The starting design is an antibody Fv (VH and VL) that has no reliable modelled position on its target, the cellobiose-specific IIA component of a PTS system from Eubacteriales. All structures and binding effects here are computed rather than measured, and may be mistaken.

Target: MEMNEMVIFGIISNAGNARGFAYEAIEAAEKSEFEKADALLKEGHEAIGEAHKFQTEMIHAEAQGNHIEFNIILVHAQDHLMTAMSELNMAEKFIKLYRKMEEKCGGSK

Starting design: VH: EVQLQQSGPELVKPGASVKISCKASGYLEYSPYVNWMKQSPEKSLEWIGEINTDDGKTTDNQKFKAKATLTVDKSSSTAYMQLKSLTSEDSAVYYCARDNKYYWGQGTSVTVSS VL: DIVLTQSPASLAVSLGQRATISCRASESVSTRRITRLQWYQQKPGQPPKVLIYAASMLQSGVPARFSGSGSGTDFSLNIHPVEEDDIAMYFCQQRNTDPATFGGGTKLEIK

H: and L: mark heavy- and light-chain residues, numbered sequentially along each chain, and unprefixed residues belong to the target. Each mutant is made from the baseline, the best design so far, and compared with it.

With H:N100E/L:Y53H, predicted binding comes out weaker than for the baseline. The mutations add an acid to CDR-H3 and shrink a framework ring, but neither design docks clearly enough for contacts to explain the result.

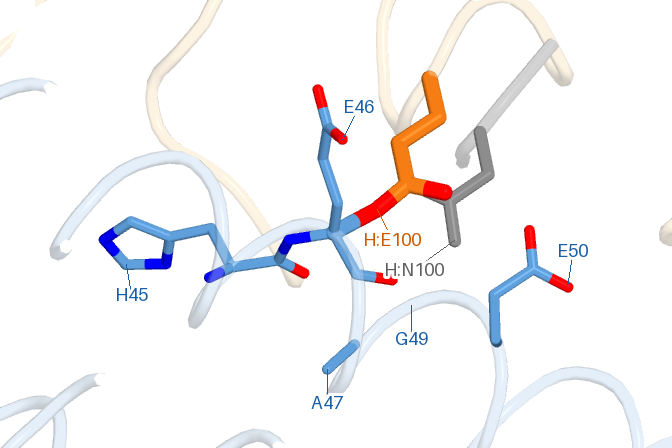
H:N100E near target H45, E46 and E50, with the old side chain gray, the new one orange and target residues blue. These views use one predicted model apiece and draw its polar contacts as dashes; only those that persist from model to model count as bonds in the text.

Against the baseline, H:Y33W/H:Y103R is predicted to be worse. A larger ring in CDR-H1 and a positive charge in CDR-H3 leave the placement unresolved.

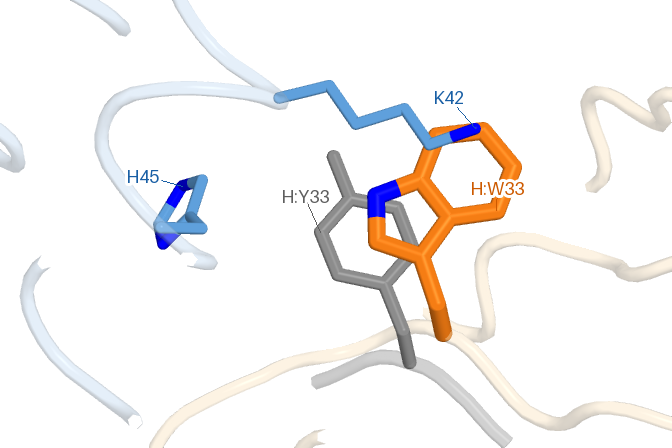
H:Y33W with target K42 and H45.

After H:Y27F/H:Y33S/H:Y102R, computed binding is reduced. Three loop tyrosines go at once, and with no dependable contacts none can be singled out.

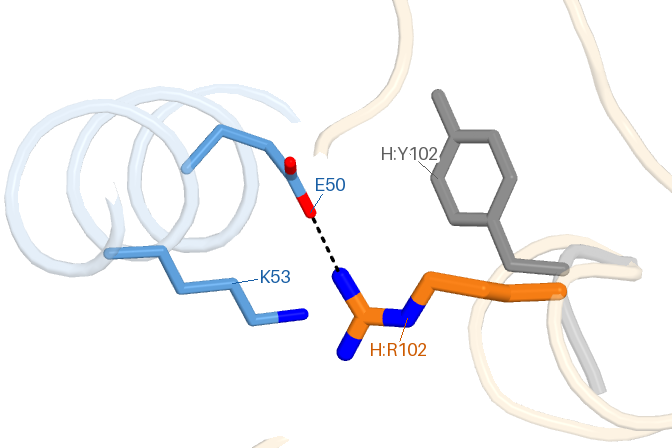
H:Y102R with target E50 and K53, the old binder overlaid on the new pose.

Carrying H:Y102L, the Fv is expected to be a weaker binder than the baseline. This suggests that the tyrosine's ring or hydroxyl is useful, although the docking remains uncertain.

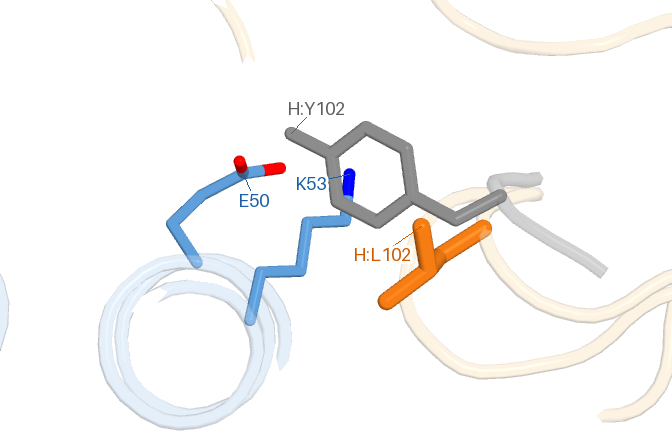
H:Y102L with target E50 and K53.

As modelled, L:R36L is a loss for binding. CDR-L1 trades a positive charge for a hydrophobic side chain, and the Fv still finds no clear site.

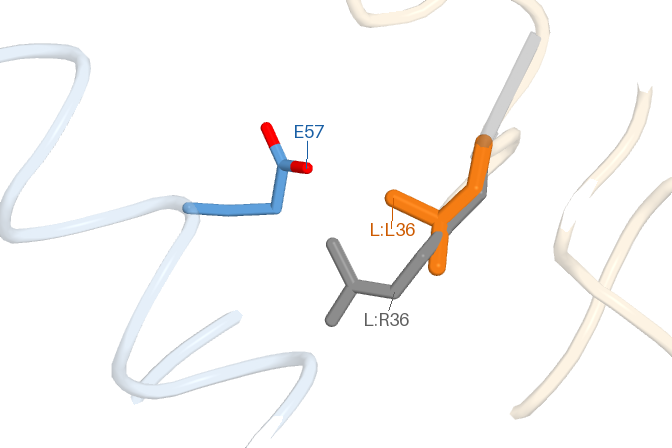
L:R36L with target E57, the old binder overlaid on the new pose.

With L:R36Y, predicted binding also comes out weaker. Both replacements remove the charge, which may be what matters, but no trustworthy pose confirms it. The starting design remains the baseline.

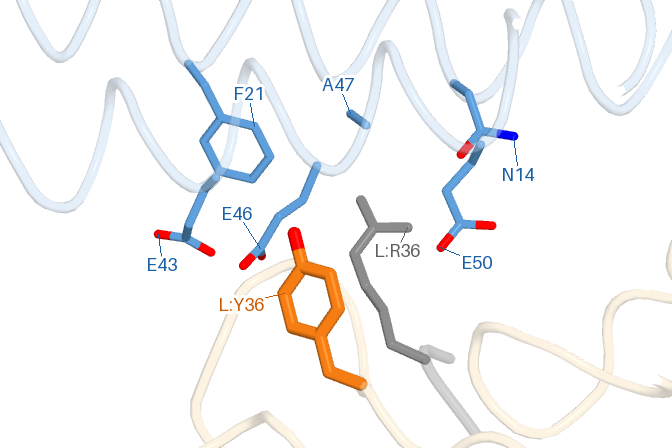
L:R36Y among target N14, F21, E43, E46 and E50.

Set against the baseline, H:N52Y/H:T59W is predicted to be far better. The Fv now takes a defined position on the target's helices. In CDR-H2, H:Y52 lies against H45 and E92 and hydrogen-bonds to E92, while H:W59 rests on D38 and K42. Broad aromatic rings can cover the carbon portions of charged side chains, which plausibly anchors the loop as the small polar residues could not. Their shares cannot be separated, and both mutations enter the baseline.

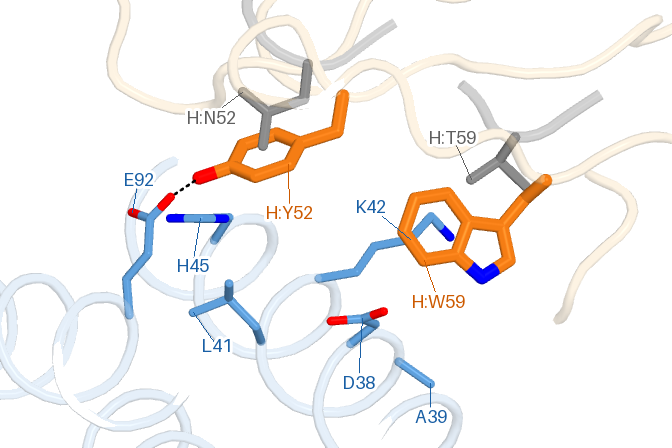
H:N52Y/H:T59W with target D38, K42, H45 and E92.

After L:Q59Y, computed binding is improved. The glutamine's hydrogen bond to K53 goes, and the tyrosine only grazes E57. Elsewhere, H:D99 gains a salt bridge with K53 and L:Y53 a hydrogen bond to its backbone, while L:Y53 and L:S60 lose contacts with E57. The benefit may therefore be indirect, through a better grip on K53. This mutant becomes the baseline.

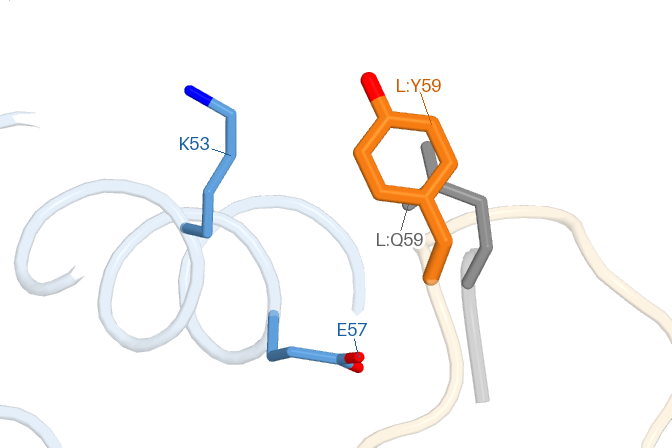
L:Q59Y with target K53 and E57.

Carrying H:E50D/L:Y53R/L:A100R, the Fv is expected to be a far weaker binder. L:R53 pairs with E50 and stays against F54, but gives up the tyrosine's hold on K53. H:D50 keeps the salt bridge to K42 and L:R100 adds one to E46, each near a like charge. L:R33 gains contact with N17, but the hydrogen bond from H:Y102 to E50 and the packing of L:M57 against M6 disappear. The new charge pairs apparently do not cover these losses.

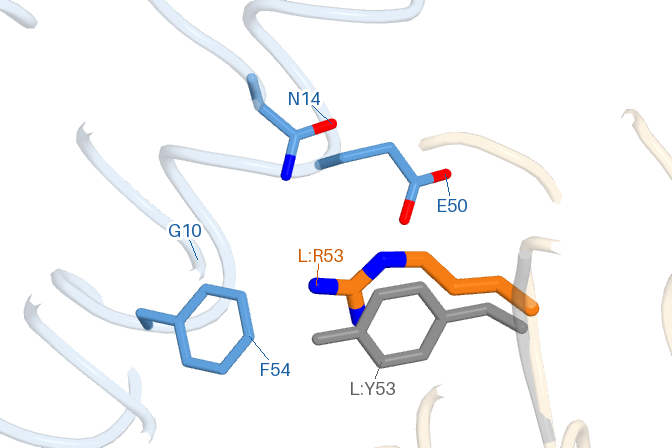
L:Y53R with target N14, E50 and F54, the old binder overlaid on the new pose.

As modelled, L:Y53R/L:Y59Q/L:A100R is a large loss for binding. L:R53 again takes E50 in place of the K53 backbone, and H:Y102 again loses its bond to E50, suggesting competition for that carboxylate. L:Q59 only brushes K53, and L:R100 pairs with E46 close to the positive K42. New contacts from H:Y30 to H45 and L:R33 to N17 do not rescue the mutant.

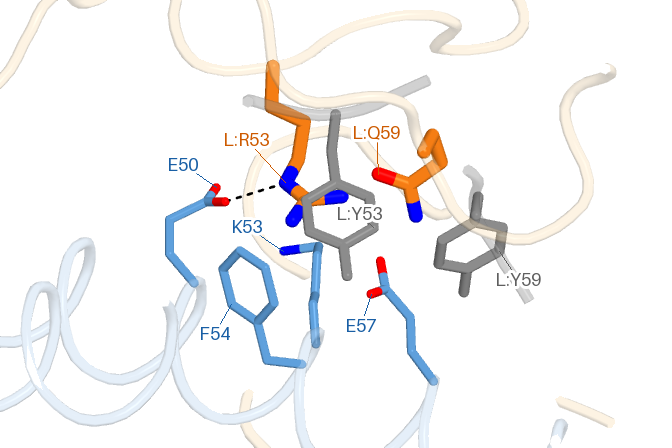
L:Y53R/L:Y59Q with target E50, K53, F54 and E57.

With L:Y53R/L:Y59Q/L:D98L, predicted binding comes out far weaker. L:R53 bridges E50 and E57 but lets go of K53, and L:Q59 makes no lasting contact. Leucine cannot replace the salt bridge from L:D98 to K42, so the hold on both target lysines appears to suffer.

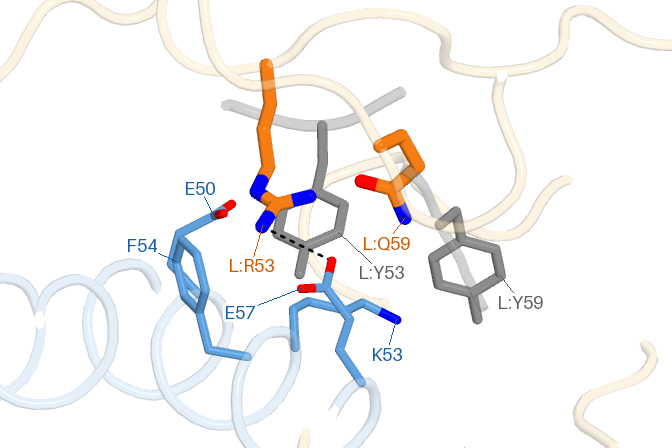
L:Y53R/L:Y59Q beside target E50, K53, F54 and E57.

Compared with the baseline, L:I34G/L:Y53R/L:Y59Q is predicted to be about equivalent. Here L:R53 keeps the tyrosine's backbone hydrogen bond and its packing against K53 and F54, and adds a salt bridge to E57. Glycine removes only faint contacts with N14 and N17, and L:Q59 skims E57 as the tyrosine does. Arginine thus seems tolerable when it does the tyrosine's job, though the contacts do not show why it manages that here. The baseline is unchanged.

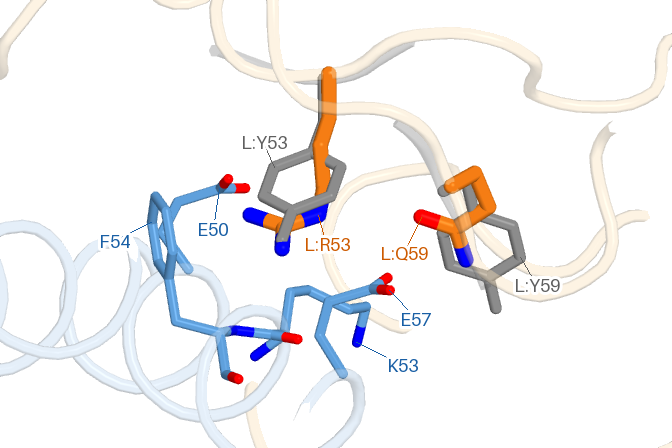
L:Y53R/L:Y59Q near target E50, K53, F54 and E57.

After H:Y52N/L:I34L/L:Y59A, computed binding is greatly reduced. The two light-chain positions keep their marginal contacts, whereas H:N52 loses both the packing and the hydrogen bond at E92. Salt bridges from H:D54 to K96 and H:D99 to K53 also break. Removing the CDR-H2 ring is the likeliest cause, though it is not tested alone.

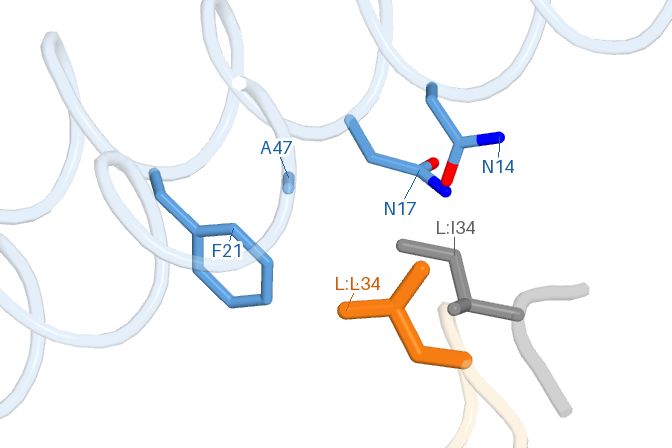
L:I34L with target N14, N17, F21 and A47.

Carrying H:Y33V/H:Y102W, the Fv is expected to bind far more weakly. Valine does not reach K42 and H45, which H:Y33 covers. Tryptophan stays against K53 but loses the tyrosine's hydrogen bond and packing at E50. H:P32 also leaves H45 and H:Y52 leaves E92, so the disruption seems to spread through the heavy-chain patch.

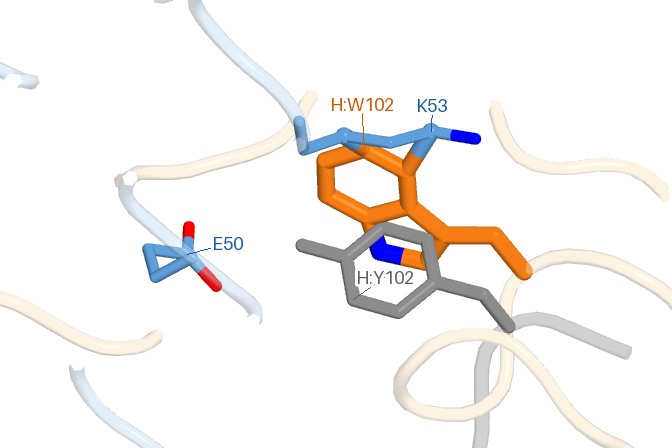
H:Y102W with target E50 and K53.

As modelled, H:E50D/H:K101I/L:A100R is a gain for binding. L:R100 forms a salt bridge with E46 where alanine has no stable contact, and H:D50 retains the bridge to K42. Each also lies near a like charge, but together the four residues may form a balanced cluster. Neither H:K101 nor H:I101 engages the target, so contacts do not explain any contribution there. H:E50D and L:A100R are evidently acceptable in this setting, which points to L:Y53R in their earlier loss. All three mutations join the baseline.

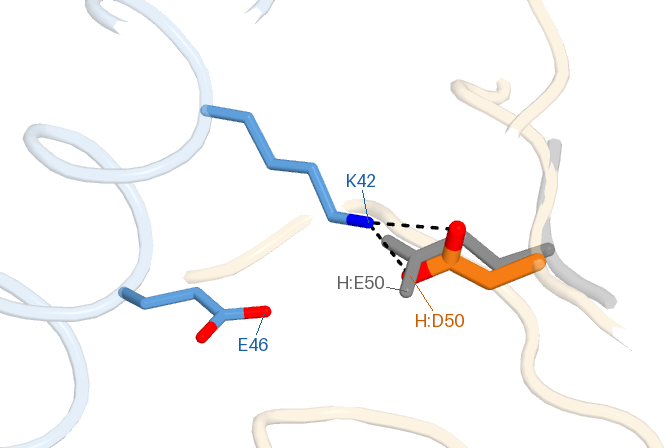
H:E50D with target K42 and E46.

With H:K57R/L:A54T/L:R95Y, predicted binding comes out far weaker. L:Y95 packs against E50 and hydrogen-bonds to it, but forfeits the arginine's salt bridges to E46 and E50. H:R57 switches its bridge from E35 to D38 and approaches the target's positive R99, while L:T54 remains peripheral. K53 loses its bridge to H:D99 and takes a hydrogen bond from L:Q38. Poorer charge pairing is a reasonable explanation, without isolating one mutation.

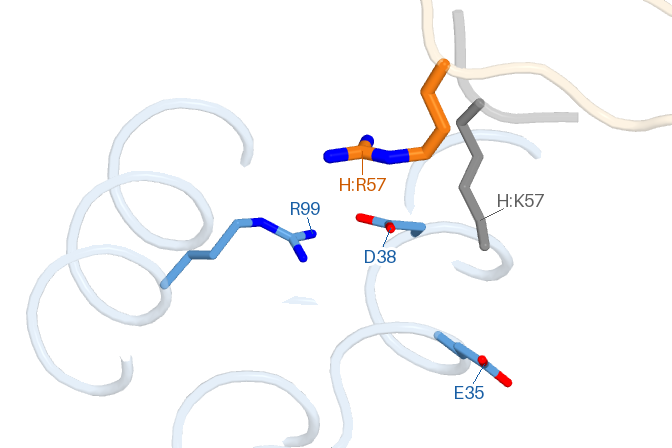
H:K57R with target E35, D38 and R99.

Against the baseline, H:Y30I is predicted to be worse. Isoleucine still meets H52 but falls short of M85, and H45 loses its hydrogen bond with H:Y33 and its packing with H:Y52. The longer ring probably helps seat the neighbouring tyrosines, and H:Y30 stays.

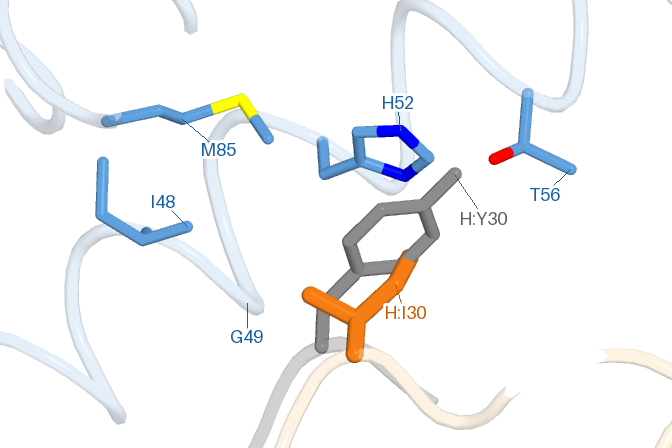
H:Y30I with target I48, H52 and M85.

The best design carries H:E50D/H:N52Y/H:T59W/H:K101I/L:Q59Y/L:A100R. It has a confidently modelled interface and is predicted to bind far better than the start.

Final design: VH: EVQLQQSGPELVKPGASVKISCKASGYLEYSPYVNWMKQSPEKSLEWIGDIYTDDGKTWDNQKFKAKATLTVDKSSSTAYMQLKSLTSEDSAVYYCARDNIYYWGQGTSVTVSS VL: DIVLTQSPASLAVSLGQRATISCRASESVSTRRITRLQWYQQKPGQPPKVLIYAASMLYSGVPARFSGSGSGTDFSLNIHPVEEDDIAMYFCQQRNTDPRTFGGGTKLEIK

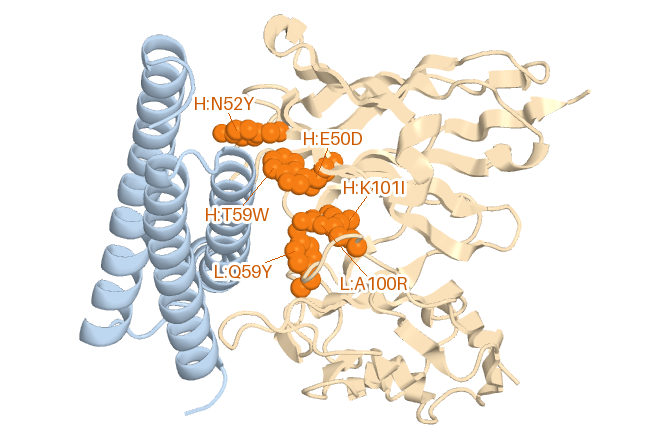
The final complex, with the target pale blue, the binder pale orange and side chains that differ from the start as orange spheres.

On this charged helical surface, the predictions favor aromatic rings surrounded by matched charges. H:Y52 and H:W59, which arrive together with the defined pose, join H:Y33 in covering D38, K42, H45 and E92, and H:Y30 extends the patch to H52 and M85. Tyrosine also suits H:Y102, which hydrogen-bonds to E50, and L:Y53, which holds the K53 backbone and lies against F54. L:Y59 adds another ring beside K53.

The favored charges are acids facing the target's lysines (H:D50 and L:D98 at K42, H:D99 at K53, H:D54 at K96) and bases facing its glutamates (L:R95 at E46 and E50, L:R100 at E46, L:R36 at E43, L:R32 at E24, H:K57 at E35). The predictions argue against shrinking the interface rings, neutralizing these charges, or adding a salt bridge at the expense of the existing hold on K53 and E50.